Binder design notes: a strand edge and a greasy helix on a bacterial OB-fold domain

This site asks a small binder to solve two problems at once. One part of it is a β-strand whose backbone can pair with a strand from a partner, flanked by polar side chains. The other is a short helix that offers a hydrophobic patch with acidic residues close by, and a lysine lies just past its end. A binder therefore needs a strand in register, greasy side chains against the helix, and well-placed charge. The target is an OB-fold domain-containing protein from a Verrucomicrobiota bacterium; OB folds are small β-barrels, many of which bind nucleic acids or sugars. All structures and outcomes here are computed, not measured: each variant is judged from its predicted complex and how well the modelled interface rates.

Target sequence: MKAASFAISVALWLLSPALSQAQQPVPVTEAGQHVGQDVLVHGTVENVQLQQDGNLRISFTETNQPDGFSALIVKGTGLDADPRLTFLPKHEMQLQGKVEMDGGRPEIKVTSRDQIVKPPEWQK
Starting binder sequence: DDEEYEEKKERVYEFLGKNEFDSLLDLFDKLEDEGFDVGTLEISFSDDDILFEVVVDLDDDGEEEFFEFKAKENDDGKIKAVKEE

Structure prediction before any mutation:
């Protein structure tokens, strides 16, 4: 008779590393569902445009329409003069911030490099 | 009239071809300092190229002209227009 019992409890002290850094990015197409919330959004940059008030508006390919989500780089923050803005179009951007409504358009105001998660060189 | 307008357009292209820019805001400032009345300024892309789009009011009557040029990054990270003319 061959009875093999595997009552081996491997006490896995491998607690899964907390995925706290896994902030679930929200596509820019869904940003309007998060008005009033601080979220991490992602999208592909379509263009960067100088506004009449001196702010810079980043439009995304996925929401390139008058009421589509955009990011607003606030004038005078130093971000508005950053040469890396030139190389954003066509590339993914991930940014953190509170979604606000401005004239029926959801937006995130960007005032600090800490808000720009991708591209990662902006964190320097 | 037409001859004067073409000279104004050419002046914009000459300025863009001779200058390097650190940023979109730097380009705006340089155009304004040169005396151009800049309406809008935008960075986008076409295929794999960086594309700058500038609207300038060349006439006293507020008639705006559209200028489009490709740009390259040089060795020290500044932006230079690639002249298409």
């Amino acid at each position: 008779m061959k009875a093999a019992s595997f009552a081996i409890s491997v006490a896995l002290w491998l607690l899964s590393p907390a995925l706290s850094q896994a902030q679930q990015p929200v596509p820019v197409t869904e940003a309007g569902q998060h008005v009033g919330q601080d979220v991490l959004v992602h999208g592909t940059v379509e263009n960067v445009q100088l506004q009449q008030d001196g702010n810079l508006r980043i439009s995304f390919t996925e929401t390139n329409q008058p009421d589509g989500f955009s990011a607003l780089i606030v004038k005078g923050t130093g971000l508005d003069a950053d040469p890396r803005l030139t190389f954003l179009p066509k590339h993914e951007m991930q940014l953190q911030g509170k979604v606000e409504m401005d004239g029926g358009r959801p937006e995130i105001k960007v005032t600090s490099r800490d808000q720009i998660v991708k591209p990662p060189e902006w964190q320097k | 009239d037409d001859e004067e307008y073409e000279e104004k357009k050419e002046r914009v292209y000459e300025f863009l071809g001779k200058n390097e820019f650190d940023s979109l805001l730097d380009l705006f400032d340089k155009l304004e300092d040169e005396g151009f009345d800049v309406g809008t300024l935008e960075i986008s892309f076409s295929d794999d190229d960086i594309l700058f789009e500038v609207v300038v009011d060349l006439d006293d009557d507020g008639e705006e002209e559209f200028f489009e040029f490709k740009a390259k990054e040089n060795d020290d990270g500044k932006i230079k227009a690639v002249k298409e003319e």

On the target, the strand edge runs from V45 to L50, the helix contributes D80, A81, P83, T86 and F87, and K90 follows. In the starting model, binder residues L41 and I43 pair with the target strand through their backbones, L25 and I79 cover parts of the helix, and D47 and D48 reach K90. Each variant below is built on the best design so far and replaces it only if predicted to bind better.

1. The first variant combines E to W at position 42 with I to Q at position 79. On the binder's first strand, E42 lies against target N47 and Q49 and hydrogen-bonds to Q49; I79, on the last strand, covers target T86 and F87. In this binder, the two edits together are predicted to reduce binding by a large margin, and the best design so far stays as it was. The model finds no reliable placement, so there are no new contacts to read. One likely factor is that Q79 puts a polar group where the helix offers a greasy surface, but W42 could equally be at fault.

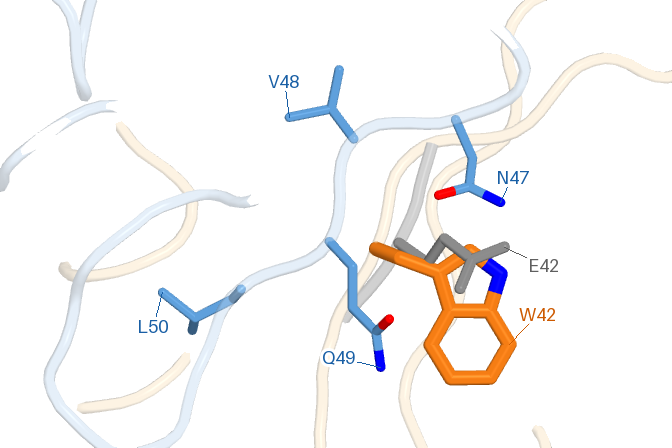
Close-up of E to W at position 42, with the old side chain in gray, the new one in orange and target residues N47, V48, Q49 and L50 in blue. These views use one predicted model apiece and draw its polar contacts as dashes; the text counts only contacts that most of the models share.

2. Next come I to L at position 43 and F to D at position 45. I43 pairs with target V48 through its backbone and rests its side chain on T86 and P89; F45, in the following loop, covers target E46, P89 and K90. Carrying both edits, the binder is predicted to bind far worse than the best design so far, which is kept. The pose itself shifts: L43 only grazes target L50, and D45 has no lasting contact. Replacing a large aromatic ring with a small acid probably costs the loop its grip, though the part played by L43 can't be separated out.

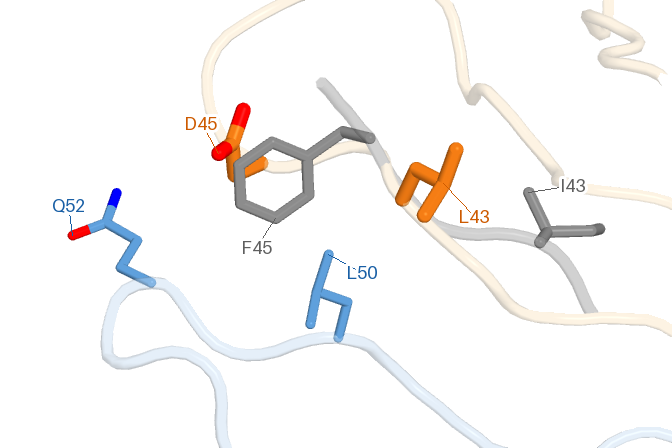
Close-up of I to L at position 43 and F to D at position 45, with the old binder laid onto the new pose and target residues L50 and Q52 drawn.

3. This variant pairs F to M at position 28 with G to A at position 39. F28, on the binder's second helix, sits against target L50, while G39, at the start of the first strand, has no lasting target contact. The pair is worth a look, because it is predicted to impair binding to the target severely; neither edit is kept. No trustworthy pose emerges, so the contacts don't explain the drop. Methionine is still hydrophobic but lacks the aromatic ring, which may matter against L50.

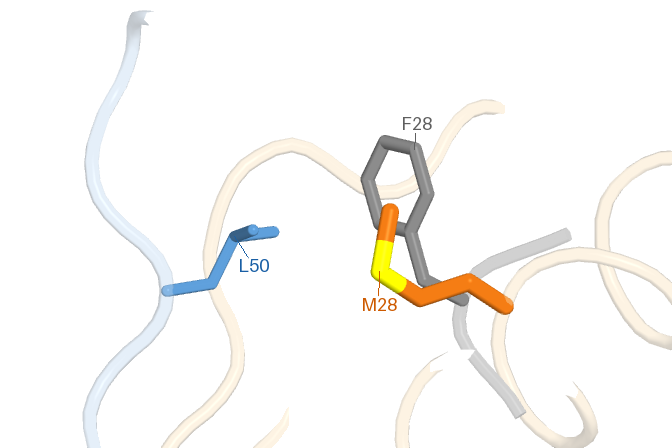
Close-up of F to M at position 28, with target residue L50 drawn.

4. Here L becomes R at position 25 and I becomes D at position 43. L25, on the second helix, covers target D80 and A81; I43 has the strand pairing with V48 and the contacts with T86 and P89 described above. The variant with both edits is predicted to bind the target far worse, so the best design so far is unchanged. Its placement is too uncertain to show new contacts. Both edits put a charge where a greasy side chain had been, a likely penalty beside A81, T86 and P89.

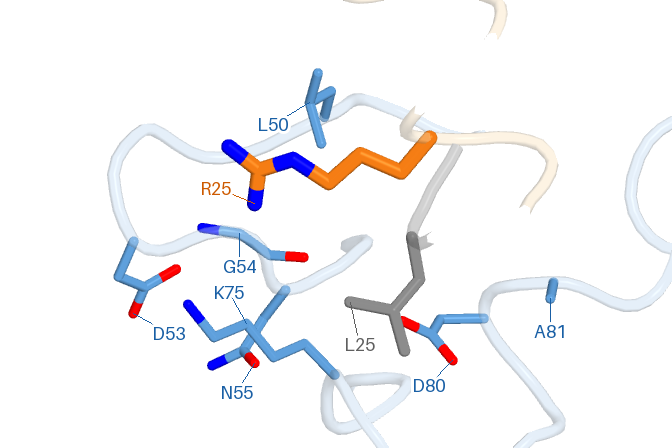
Close-up of L to R at position 25, with target residues L50, D53, G54, N55, K75, D80 and A81 drawn.

5. A milder variant carries D to E at position 22 and L to V at position 25. D22, in the loop before the second helix, just brushes target P83, and L25 covers D80 and A81. In this binder, the two edits are predicted to leave binding about the same, and they are not carried forward. E22 now brushes T86 as well as P83, while V25 keeps only a light touch on D80. Valine is smaller but still hydrophobic, which may be why the loss of contact is tolerated.

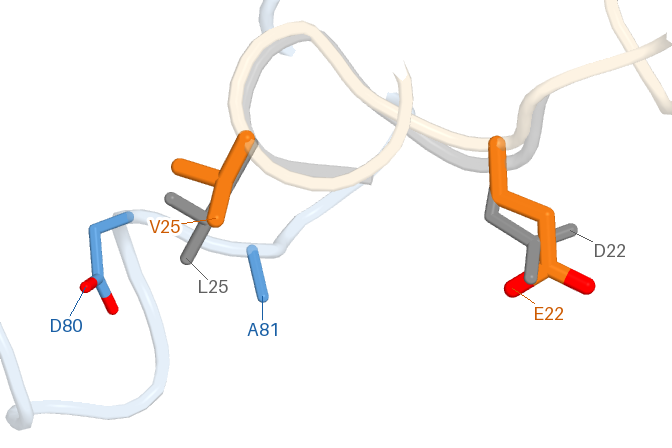
Close-up of L to V at position 25 and D to E at position 22, with target residues D80 and A81 drawn.

6. Now L becomes P at position 41 and D becomes E at position 48. L41 pairs with target L50, backbone to backbone, and D48 forms a salt bridge with K90. Carrying these edits, the binder is predicted to bind far worse than the best design so far, which remains the base. The model no longer places it with confidence. Glutamate keeps the negative charge, so suspicion falls more on proline, which lacks the backbone hydrogen that strand pairing often uses.

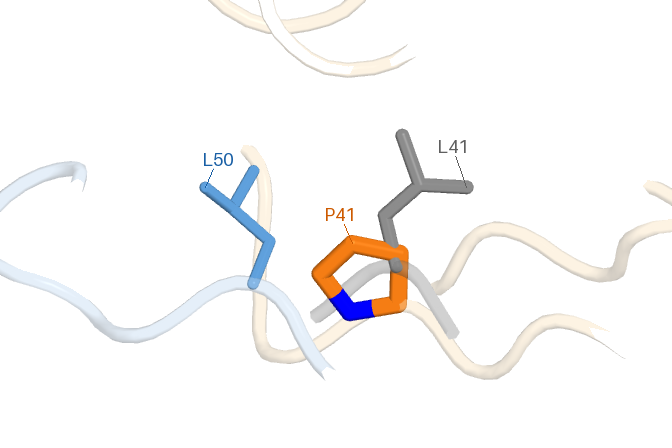
Close-up of L to P at position 41, with target residue L50 drawn.

7. L to V at position 25 returns, this time with I to P at position 43. The old residues cover D80 and A81 (L25) and pair with V48 while resting on T86 and P89 (I43). This combination is worth a look, because it is predicted to impair binding to the target by a wide margin; the earlier design is retained. Again no dependable pose is found. Since V25 did little harm in its earlier pairing, P43 is the likelier cause, with the same backbone limitation in the middle of the paired strand.

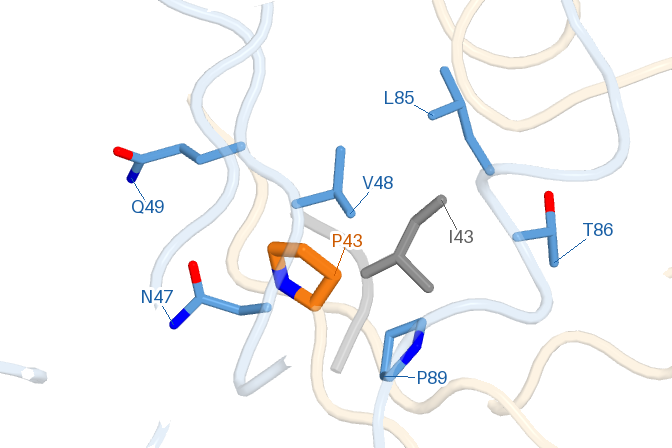
Close-up of I to P at position 43, with the variant laid onto the earlier design's pose and target residues N47, V48, Q49, L85, T86 and P89 drawn.

8. Neither position in this variant has a lasting target contact: G to Q at position 39, and F to V at position 67 on the binder's third strand. The variant is predicted to bind the target far worse, and both edits are dropped. With no reliable pose, the interface offers no explanation. One possibility is that losing the bulky ring of F67 disturbs the binder's own packing, but nothing here isolates that edit from Q39.

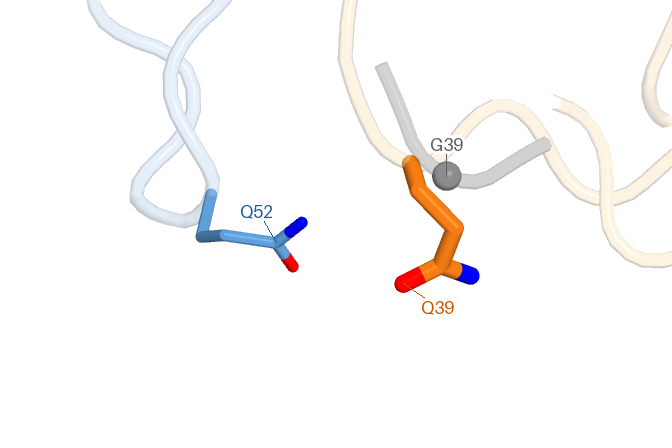
Close-up of G to Q at position 39, with the variant laid onto the earlier design's pose and target residue Q52 drawn.

9. This variant makes two conservative swaps, L to I at position 41 and D to E at position 75. L41 has its backbone pairing with target L50; D75, in a loop, touches nothing on the target. In this binder, the two edits are predicted to improve binding, and both are carried forward. I41 keeps the pairing, E75 still makes no contact, and L24 gains a contact with target L56. Yet S23 loses A81, and D47 and D48 both lose K90, so the contacts don't clearly account for the gain. What can be said is that isoleucine preserves both greasiness and size.

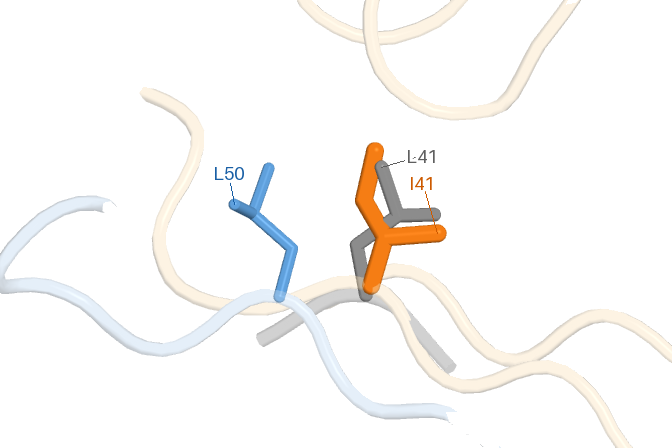
Close-up of L to I at position 41, with target residue L50 drawn.

10. On the new base, E becomes T at position 42 and I becomes R at position 43. E42 still lies along N47 and hydrogen-bonds to Q49, and I43 still pairs with V48 and rests on T86 and P89. Carrying both edits, the binder is predicted to bind far worse than the best design so far, which stands. The pose can't be trusted. Arginine's positive charge is probably a poor replacement for isoleucine here, just as aspartate's negative one seemed to be.

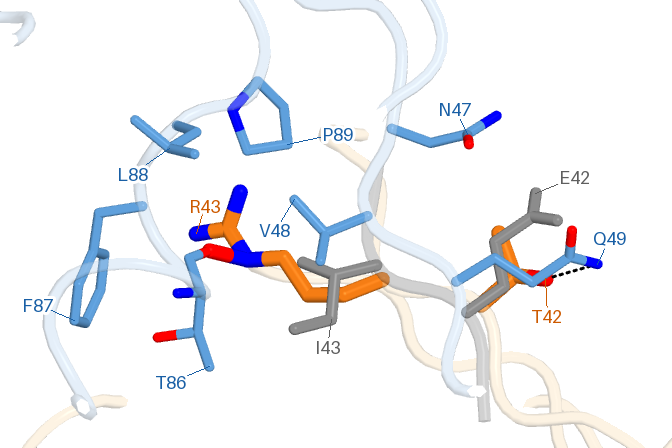
Close-up of I to R at position 43 and E to T at position 42, with target residues N47, V48, Q49, T86, F87, L88 and P89 drawn.

11. Two lysines come in together, L to K at position 25 and I to K at position 79. In the current base, L25 covers L50, D80 and A81, and I79 covers T86 and F87. The double edit is worth a look, because it is predicted to impair binding to the target heavily, and it is discarded. K25 keeps only A81. K79 still lies on T86 and F87 and adds a hydrogen bond to T86; S23 regains A81, while I50 loses T86. The extra hydrogen bond doesn't rescue the variant, perhaps because charged lysines suit this greasy surface less well.

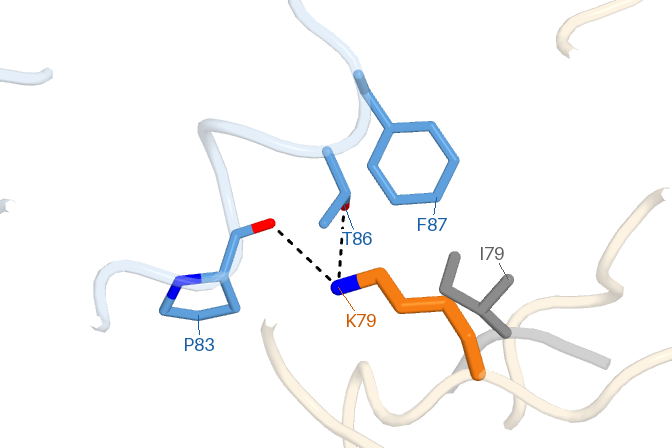
Close-up of I to K at position 79, with target residues P83, T86 and F87 drawn.

12. G to Q at position 39 is tried again, now with E to K at position 42. G39 just grazes target Q52; E42 lies against N47 and Q49 with a hydrogen bond to Q49. The variant is predicted to bind the target better, and both edits join the best design so far. K42 keeps its place on N47 and Q49 without that hydrogen bond, while the neighboring T40 now hydrogen-bonds to Q49 and, through its side chain, to the backbone of L50. Lysine may also ease repulsion within a very acidic binder.

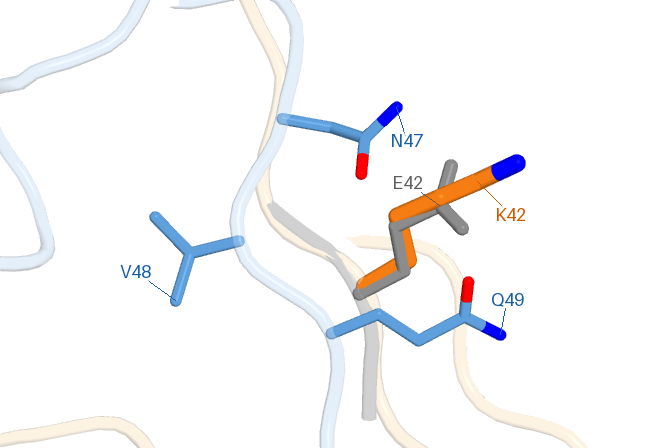
Close-up of E to K at position 42, with target residues N47, V48 and Q49 drawn.

13. S becomes D at position 23 and F becomes P at position 45. S23 brushes target A81, D82, P83 and T86, and F45 covers P89 and K90. In this binder, the two edits are predicted to reduce binding strongly, so neither is kept. Oddly, D23 sits firmly on P83, P45 still covers P89 and K90, and L25, Q39 and I41 gain contacts with L50, Q52 and L50 in turn; only F52 loses T86. The contacts don't explain the result, though a new acid close to D82 may be unfavorable.

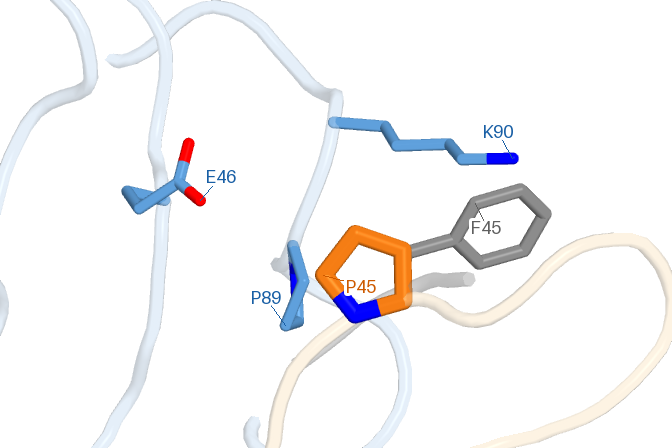
Close-up of F to P at position 45, with target residues E46, P89 and K90 drawn.

14. This variant has L to H at position 25 and I to V at position 50. L25 covers D80 and A81; I50, on the second strand, covers T86 and F87. Carrying the pair, the binder is predicted to bind worse than the best design so far, which is retained. H25 reaches L50, L56 and D80 and hydrogen-bonds to the backbone of G54 and D80, and D47 and D48 regain K90. But V50 keeps only F87, and I79 loses F87. Valine's smaller side chain may leave the helix less well covered.

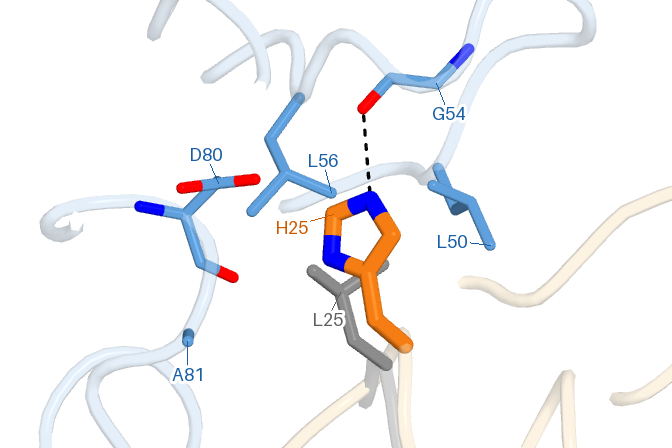
Close-up of L to H at position 25, with target residues L50, G54, L56, D80 and A81 drawn.

15. I goes to T at position 41 and K goes back to E at position 42. I41 pairs with the backbone of L50, and K42 lies on N47 and Q49. Together the edits are worth a look, because they are predicted to impair binding to the target greatly; both are rejected. No reliable pose remains. E42 was acceptable in earlier designs, so the more polar T41 is a likelier culprit, unless the combination is to blame.

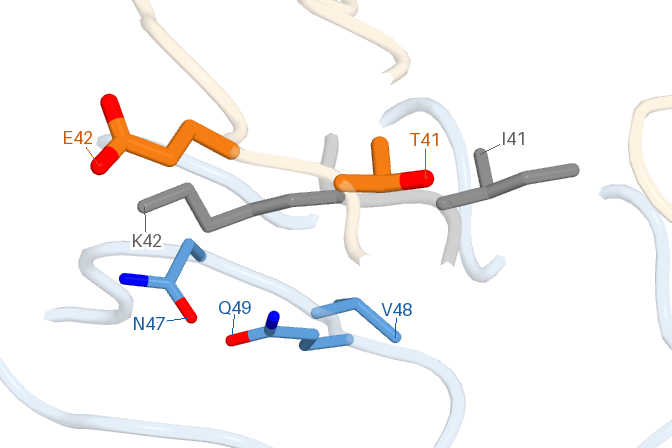
Close-up of I to T at position 41 and K to E at position 42, with the variant laid onto the earlier design's pose and target residues N47, V48 and Q49 drawn.

16. I becomes P at position 50 and D becomes S at position 76. I50 covers T86 and F87, while D76, in a loop, has no lasting target contact. The variant is predicted to bind the target better, and both edits are carried forward. P50 keeps T86 and F87, S76 touches nothing, and D47 and D48 regain their backbone hydrogen bond and salt bridge with K90. Proline is still greasy enough for this patch. The K90 contacts alone can't explain the gain, since they also returned in the weaker variant with H25 and V50.

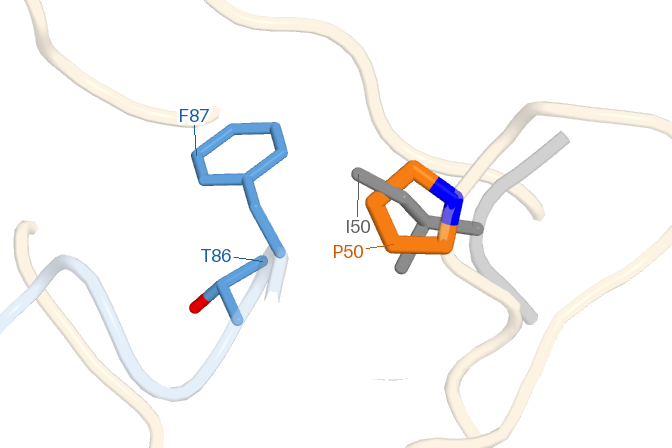
Close-up of I to P at position 50, with target residues T86 and F87 drawn.

This last variant is the overall best. It carries I41, E75, Q39, K42, P50 and S76, and is predicted to bind far better than the starting design, with a confidently modelled interface.

Final binder sequence: DDEEYEEKKERVYEFLGKNEFDSLLDLFDKLEDEGFDVQTIKISFSDDDPLFEVVVDLDDDGEEEFFEFKAKENESGKIKAVKEE

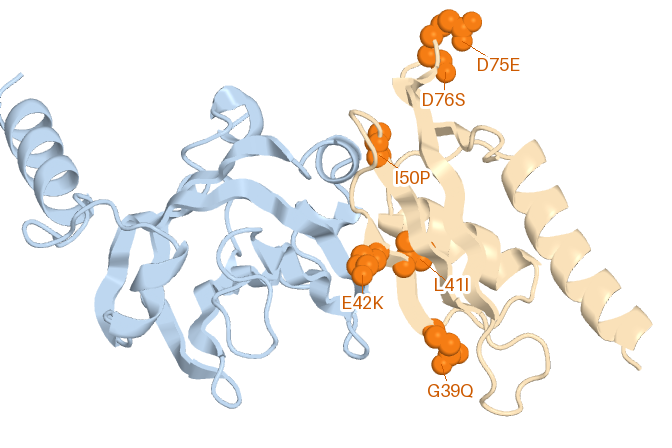
The whole final complex, with the target in pale blue, the binder in pale orange and the side chains that differ from the start as orange spheres.

What this target wants from a binder

The predictions favor a binder strand that pairs cleanly with the target's edge. Positions 41 and 43 carry that pairing, to L50 and V48. Isoleucine serves at both, and leucine also works at 41. Proline at either, threonine at 41, and leucine, aspartate or arginine at 43 all appear in variants predicted to be far worse, though always beside a second edit. Between them, position 42 lies over polar N47 and Q49, where lysine looks favorable and glutamate workable.

Against the helix, the predictions favor greasy side chains. At position 25, leucine is the safest choice and valine may pass, while arginine, lysine and histidine all come with losses. Isoleucine at 79 is better left alone, since glutamine and lysine both appear in failed variants. Position 50 accepts proline, which still covers T86 and F87. The aromatic rings at 28 and 45 also look worth keeping, on thinner evidence. Acids at 47 and 48 suit K90, but they help only when the rest of the interface holds.

Finally, contacts are an incomplete guide: some variants keep or gain them and are still predicted to bind much worse. Because the edits came in pairs, testing them singly would be the natural way to settle which ones matter.